# Reshaping a nanobody against Gar1

The target was Gar1, an H/ACA RNA-protein complex protein from Thermoprotei, possibly a single domain of it: MRRLGYFIHRSSTGKLVVKLVSPRPPKIGVRVLNSKGRVVGRVIDVIGPVRSPYAIIKPTLSGVKLREYEELYLK

The starting binder was a nanobody: QVQLQESGGGLVQAGGSLRLSCAASGTISSFFGSGWYRQAPGKQREWVAGILSSGYTDYADFVKGRFTISRDNAKNTVFLQMNSLKPEDTAVYYCNRWPYRSSSGRNPWGKGTQVTVSS

In silico complex, binder last:
């Protein structure tokens, strides 16, 4: 698994906001995994400054529990 | 359309402090976050600090611990408190906003505010 970034918080619409570890953005639609390899959602957008971007993730389930600053991954 | 005005720059001795302001006017719409950038002569513009609409803040490594970004939502203003200034902080400082969607495009850059730190 490759490192994606750190979970910051949910948006008001329930999306996951992730601080990316690299300015190179992930592809839209790719699956996002927790440290155990479980899918937590898919990338739907990349926003913010070019050198410090954020990924917006649509969660697979509304009840997915993530800890603040939990590290997330790509396959 | 929103217009952003930077102010608060000036000439200061090394070790000194300045507080920059970024006031928004015109049509105020929702946005994902705001940031400060800087550009020294002959260099590319670089991101300095950001604050998300949620209140989350982040900083470039070269300013961490010395600069603090904050906001006053009632005045539609974002601030950059700059402490322990160094000559290498000399630059024109700009603010900008980030939309909730990448497809929305970016606001144009303003003229910025000059910060000059003498040794």
């Amino acid at each position: 698994m490759r490192r994606l970034g750190y979970f910051i918080h949910r948006s008001s619409t329930g999306k996951l906001v992730v601080k990316l570890v690299s300015p190179r953005p992930p592809k839209i639609g790719v699956r996002v995994l927790n440290s155990k390899g479980r899918v937590v959602g898919r990338v739907i957008d990349v926003i913010g400054p070019v050198r410090s971007p954020y990924a917006i993730i649509k969660p697979t389930l509304s009840g997915v529990k993530l800890r603040e600053y939990e590290e997330l991954y790509l396959k | 359309q929103v217009q952003l005005q930077e102010s608060g720059g000036g000439l200061v001795q090394a070790g000194g402090s300045l507080r920059l302001s970024c006031a928004a006017s015109g049509t105020i719409s929702s946005f994902f976050g705001s940031g400060w950038y800087r550009q020294a002569p002959g260099k590319q513009r670089e991101w300095v600090a950001g604050i998300l609409s949620s209140g989350y803040t982040d900083y470039a490594d070269f300013v961490k611990g010395r600069f603090t970004i904050s906001r006053d939502n009632a005045k539609n203003t974002v601030f950059l408190q700059m402490n322990s200034l160094k000559p290498e902080d000399t630059a024109v400082y700009y603010c900008n906003r980030w939309p909730y969607r990448s497809s929305s495009g970016r606001n144009p850059w303003g003229k910025g505010t000059q910060v000059t730190v003498s040794s």

The site spanned Gar1's strands, with hydrophobic V17, I47 and Y54 and charged K15, K19 and D45, plus the loops around S12 and P49. The nanobody met it with all three CDRs and its framework residues Y37 and W47. Numbering is sequential along each chain, without an antibody scheme.

All structures and outcomes here came from computational prediction, with nothing measured. Each mutant was built on and compared with the baseline, the best design so far.

## F32→Y

In the F32→Y mutant, predicted recognition of Gar1 was far poorer. F32, in CDR1, had rested against the target's V17, I47 and Y54, while the mutant had no reliable docked position. Tyrosine adds only a hydroxyl, which may have been costly to bury in that greasy patch.

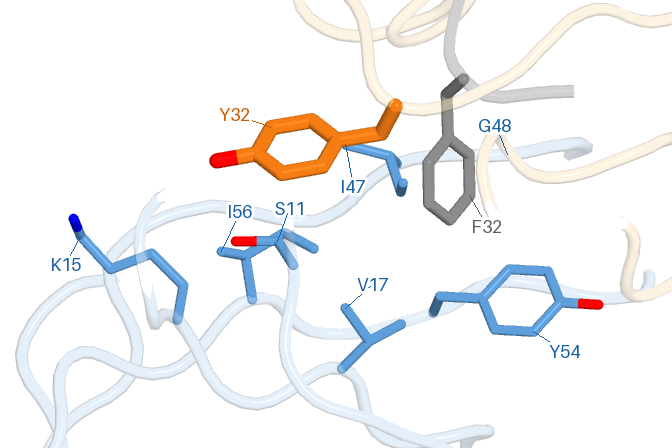
F32→Y by Gar1's V17, I47 and Y54, with the old side chain gray, the new one orange and target residues blue. Only one of the repeated predictions is pictured each time, with dashes for its possible hydrogen bonds; some don't hold up in repeat predictions, and the text doesn't count them.

## P99→E

The CDR3 change P99→E sharply weakened predicted binding. Proline had only grazed the target's I47, so its contacts don't explain why the model could no longer place the binder. An altered loop shape or a poorly placed charge could have been responsible.

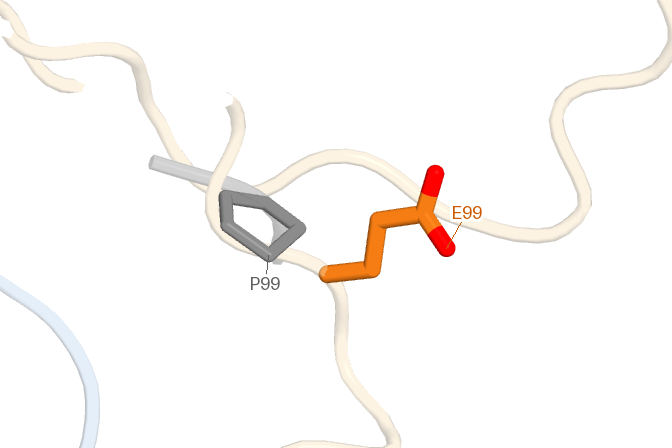
P99→E, with no target residue near enough to draw.

## F32→L/S34→G/S102→G/R106→K

Honestly, F32→L/S34→G/S102→G/R106→K looked like a big step backward in the model, with no dependable complex. The binder's S34 and R106 had made little contact. However, leucine removed the ring at 32, and glycine removed the hydroxyl of CDR3's S102, a residue that had hydrogen-bonded to Gar1's D45 through both backbone and side chain.

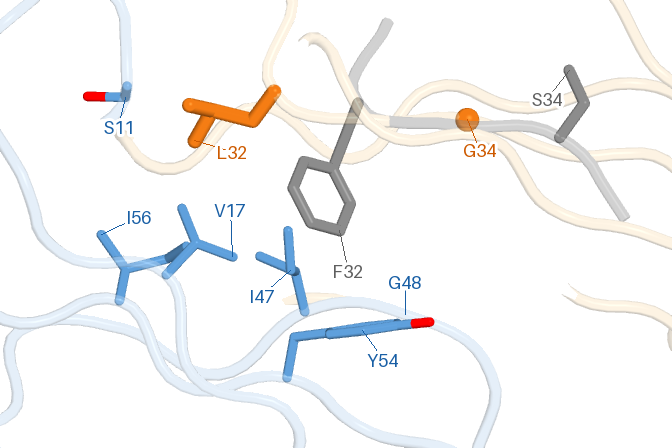
F32→L and S34→G near Gar1's V17, I47 and Y54.

## Y56→N/D58→S/P99→Q/R101→N

With Y56→N/D58→S/P99→Q/R101→N in place, expected binding was far weaker than the baseline's, and docking became uncertain. In CDR2, Y56 had leaned on Gar1's I8, Y54 and Y69, and D58 had formed a salt bridge with K19. Small neutral replacements offered neither ring nor charge, a likelier cause than the changes at the lightly engaged 99 and 101.

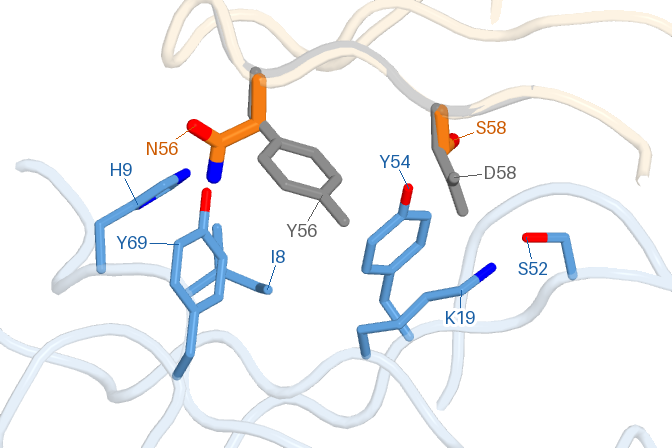
Y56→N and D58→S, overlaid on the baseline pose, near Gar1's I8, K19, Y54 and Y69.

## F32→V/Y56→G/D58→E/R101→P

Following F32→V/Y56→G/D58→E/R101→P, the nanobody was predicted to bind much more weakly and had no convincing placement. Glutamate kept the charge that had paired with Gar1's K19, but the binder lost its rings at 32 and 56, and proline constrained CDR3. Any of these could have contributed.

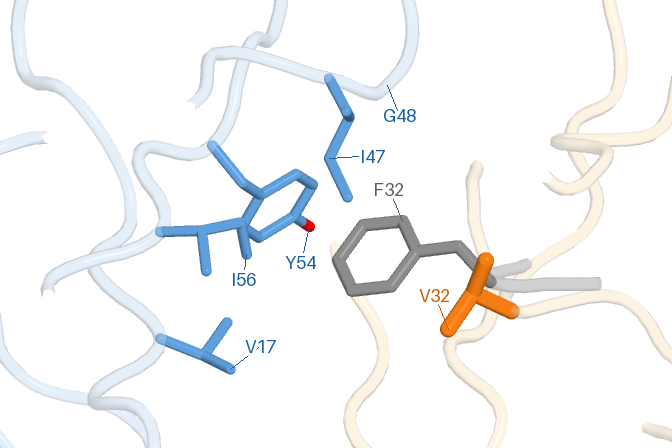
F32→V, overlaid on the baseline pose, near Gar1's V17, I47 and Y54.

## S54→A/Y56→W/P99→L/S102→A

In the S54→A/Y56→W/P99→L/S102→A mutant, modelled recognition was much poorer, leaving the complex unresolved. The binder's S54 and S102 had hydrogen-bonded to Gar1's H9 and D45, respectively, and alanine has no hydroxyl to offer either. Tryptophan may also have been too large for the space at 56.

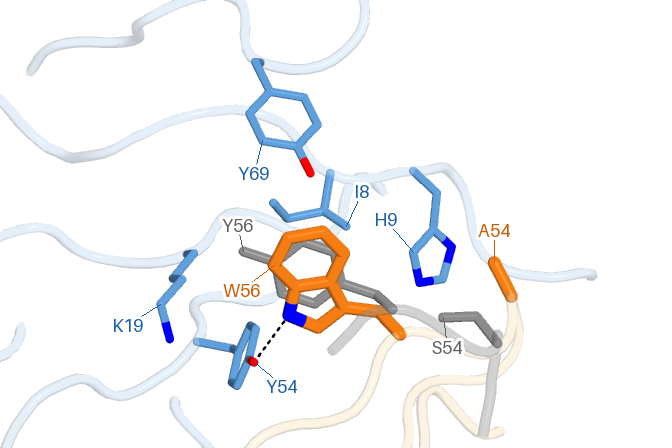
Y56→W and S54→A near Gar1's I8, H9, Y54 and Y69.

## F32→Y/L52→G/Y56→F/D58→E

The CDR1 and CDR2 changes F32→Y/L52→G/Y56→F/D58→E greatly weakened predicted binding, and no trustworthy pose emerged. Glycine removed the leucine that had touched Gar1's Y54. Since F32→Y had been so damaging alone, this mutant said little about the conservative swaps at 56 and 58.

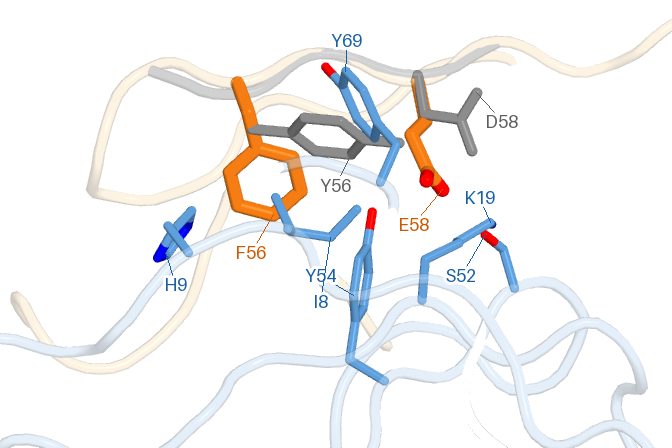
Y56→F and D58→E, overlaid on the baseline pose, near Gar1's I8, K19 and Y54.

## S102→N

On its own, S102→N looked like a major setback in the prediction. Serine's hydrogen bonds to the target's D45 gave way to a complex the model couldn't settle. Asparagine can donate hydrogen bonds too, so this spot probably depended on serine's small size and exact reach.

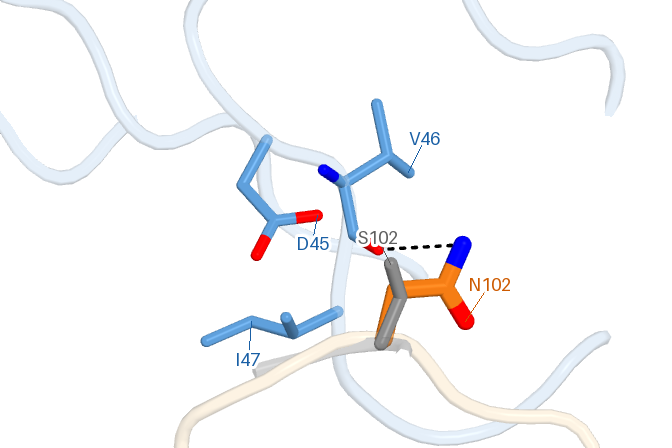
S102→N beside Gar1's D45, V46 and I47.

## F32→P/Y56→F/P99→G/S102→G

With F32→P/Y56→F/P99→G/S102→G, computed binding fell far below the baseline. The nanobody docked in a shifted position, where P32 reached only Gar1's I47 and F56 lay against I8, H9 and Y54, without Y69. G102 lost the hydrogen bonds to D45, although the binder's R101 gained one through its backbone. Framework Y37 also came away from the target's P49.

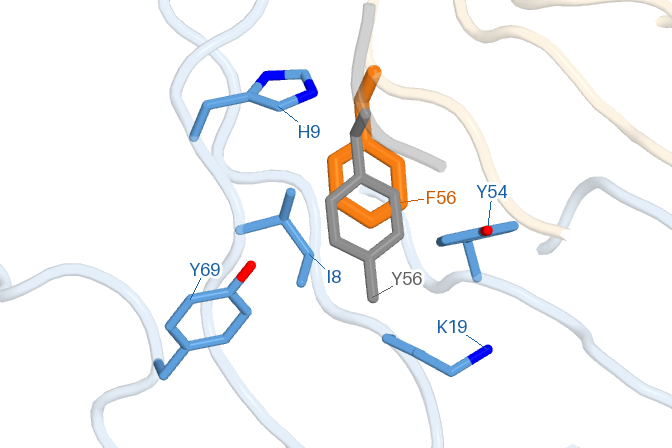
Y56→F near Gar1's I8, H9, Y54 and Y69.

## F32→H/L52→I/Y56→V/Y100→R

After F32→H/L52→I/Y56→V/Y100→R, the binder was expected to bind far more weakly, with no credible docking. Histidine brought polarity to the position facing Gar1's V17 and I47, and valine shrank the side chain that had reached I8 and Y69. CDR3's Y100 had only brushed the target, and arginine's separate effect was unknown.

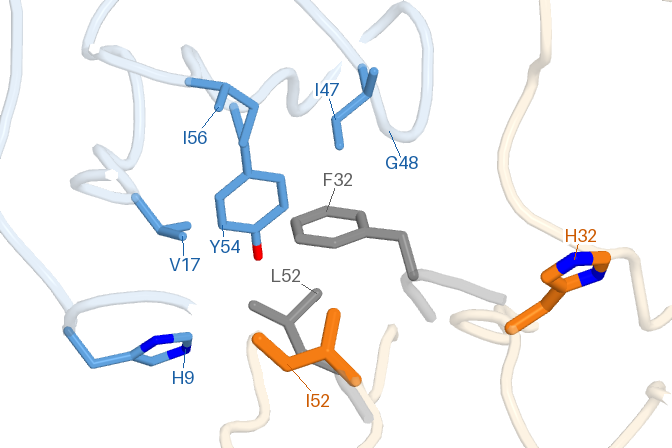
F32→H and L52→I, overlaid on the baseline pose, near Gar1's V17, I47 and Y54.

## F32→I/S53→R/S54→G/Y100→E

In the F32→I/S53→R/S54→G/Y100→E mutant, predicted recognition was better, and this became the baseline. Where Y100 had skimmed Gar1's D45 and I47, E100 hydrogen-bonded to S11 and T13, whose hydroxyls are natural partners for a carboxylate. The binder's L52 also gained contact with the target's I8, and its Y56 with K19.

These gains apparently outweighed the losses: I32 kept only Gar1's I47, and G54 gave up serine's hydrogen bond to H9, which R53 merely grazed. No single change could be given the credit.

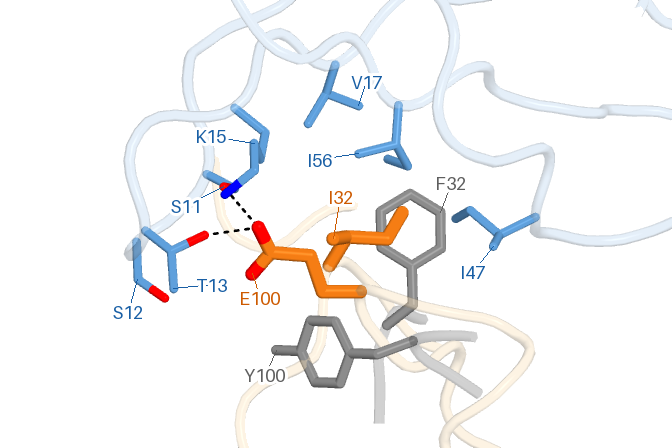
Y100→E and F32→I near Gar1's S11, T13, K15 and I47.

## P99→Y

The CDR3 change P99→Y strengthened predicted binding and was carried forward. Like proline, tyrosine hardly touched Gar1's I47, and the gains appeared elsewhere. The binder's I32 reached the target's V17, L52 reached H9, and E100 formed a salt bridge with K15. Tyrosine may have helped the loops settle, though losing proline was evidently not enough, given the earlier glutamate result.

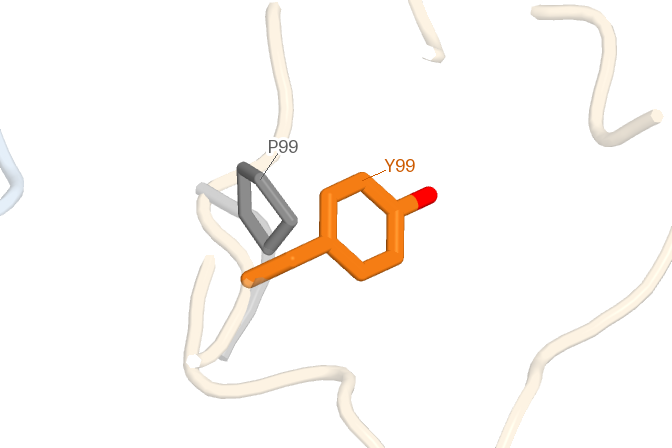
P99→Y, with no target residue near enough to draw.

## G54→M

In the model, G54→M looked like a wash, so glycine stayed. In the updated baseline, G54's backbone hydrogen-bonded to Gar1's H9. Methionine packed against that histidine instead, while the salt bridge from the binder's E100 to K15 disappeared. The new packing may have roughly offset those losses.

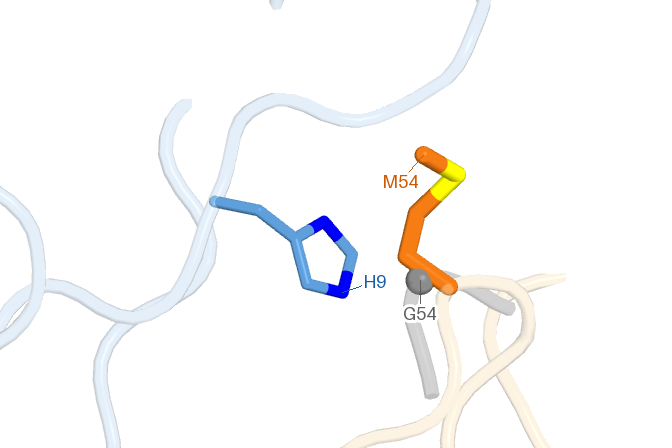
G54→M beside Gar1's H9.

## L52→R/D58→L/R101→N/S102→F

With L52→R/D58→L/R101→N/S102→F in place, predicted binding was far weaker than the baseline's and the pose became unreliable. Arginine put a charge where leucine had nestled against Gar1's I8, H9 and Y54. Nonpolar side chains replaced the partners of the target's K19 and D45, and the arginine resting on I44 was gone too. Several chemical mismatches probably added up.

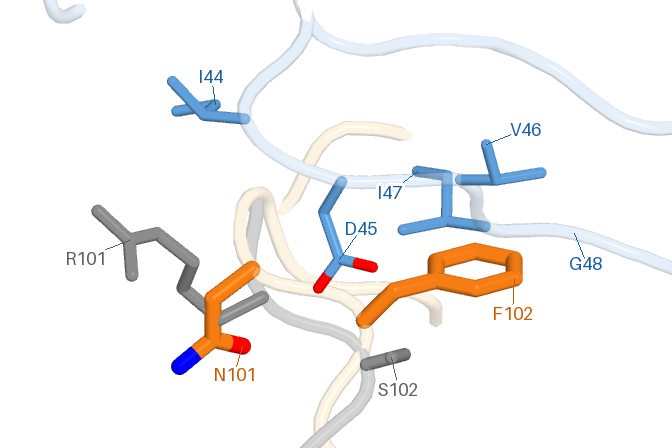
S102→F and R101→N, overlaid on the baseline pose, near Gar1's I44 and D45.

## I32→Y/L52→D/Y56→S/S102→A

Following I32→Y/L52→D/Y56→S/S102→A, modelled binding was much weaker, with no clear docking. The binder's I32 had sat against Gar1's V17, I47 and I56, while its L52 and Y56 had covered I8 and Y54. All three became more polar, which likely suited those surfaces poorly, and alanine removed the hydroxyl that had bonded to D45.

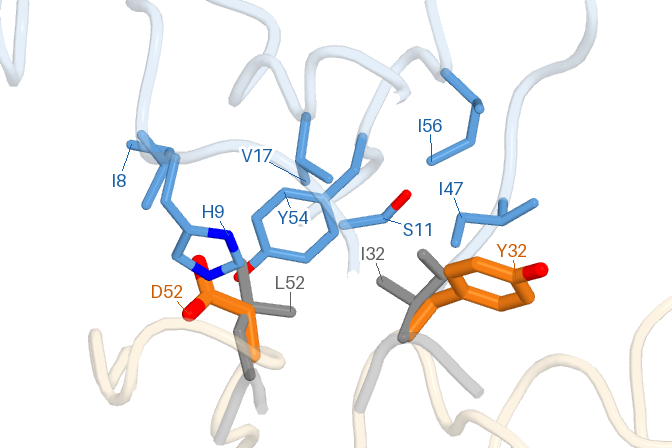
I32→Y and L52→D, overlaid on the baseline pose, near Gar1's I8, V17, I47 and Y54.

## R53→S

In the R53→S mutant, predicted recognition was intact but no better, so the baseline kept arginine. It had only brushed Gar1's H9 and S12, and serine still brushed H9. This reversion suggested that arginine had contributed little to the earlier gain.

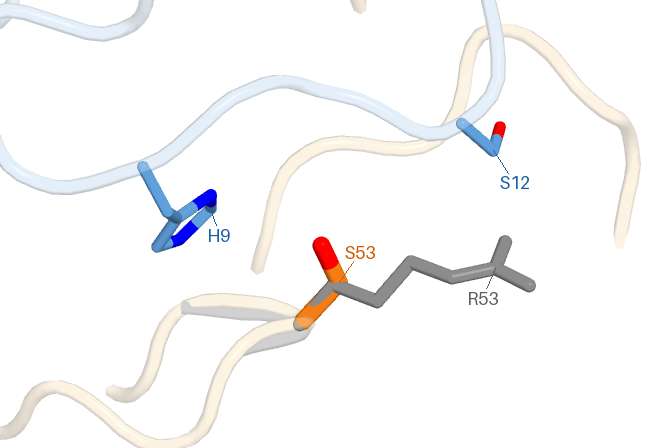
R53→S near Gar1's H9 and S12.

## I32→V/L52→D/R53→V/E100→R

The changes I32→V/L52→D/R53→V/E100→R, spread over all three CDRs, sharply weakened expected binding and left no dependable pose. E100 had bonded to Gar1's S11, T13 and K15, and arginine would probably repel that lysine. Aspartate again replaced the hydrophobic L52, so the charge reversal couldn't be blamed alone.

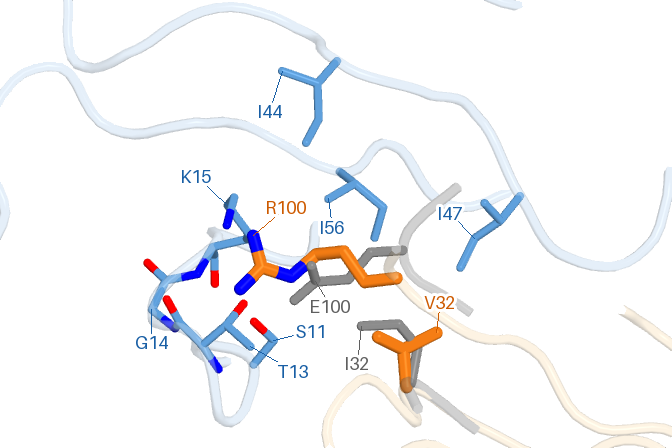
E100→R and I32→V, overlaid on the baseline pose, near Gar1's S11, T13, K15 and I47.

## The best design

The best design carried F32→I/S53→R/S54→G/P99→Y/Y100→E: QVQLQESGGGLVQAGGSLRLSCAASGTISSFIGSGWYRQAPGKQREWVAGILRGGYTDYADFVKGRFTISRDNAKNTVFLQMNSLKPEDTAVYYCNRWYERSSSGRNPWGKGTQVTVSS

It was predicted to bind far better than the start, with a confidently modelled interface that also included a backbone hydrogen bond from its S29 to Gar1's S12.

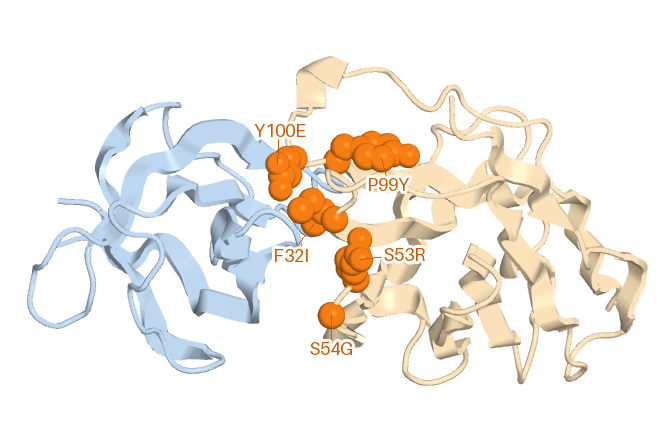
The final complex, with Gar1 pale blue, the nanobody pale orange and side chains that differ from the start as orange spheres.

## What Gar1 wants from a binder

The predictions favored hydrophobic contacts flanked by well-matched polar ones. On the binder, that meant isoleucine at 32 against Gar1's V17, I47 and I56, and leucine at 52 with tyrosine at 56 over its I8 and Y54. The binder's W47 and W98 covered the target's P49 loop.

The favored polar partners were aspartate at 58 for Gar1's K19, glutamate at 100 for its S11, T13 and K15, and serine at 102 for D45. Tyrosine at binder position 99 seemed to help indirectly, while 53 and 54 allowed some variety.

The clearest changes to avoid, each tested alone on the starting design, were tyrosine at 32, glutamate at 99 and asparagine at 102. The predictions also disfavored charge at 52, small residues at 56 and arginine at 100, though only in combination with other changes.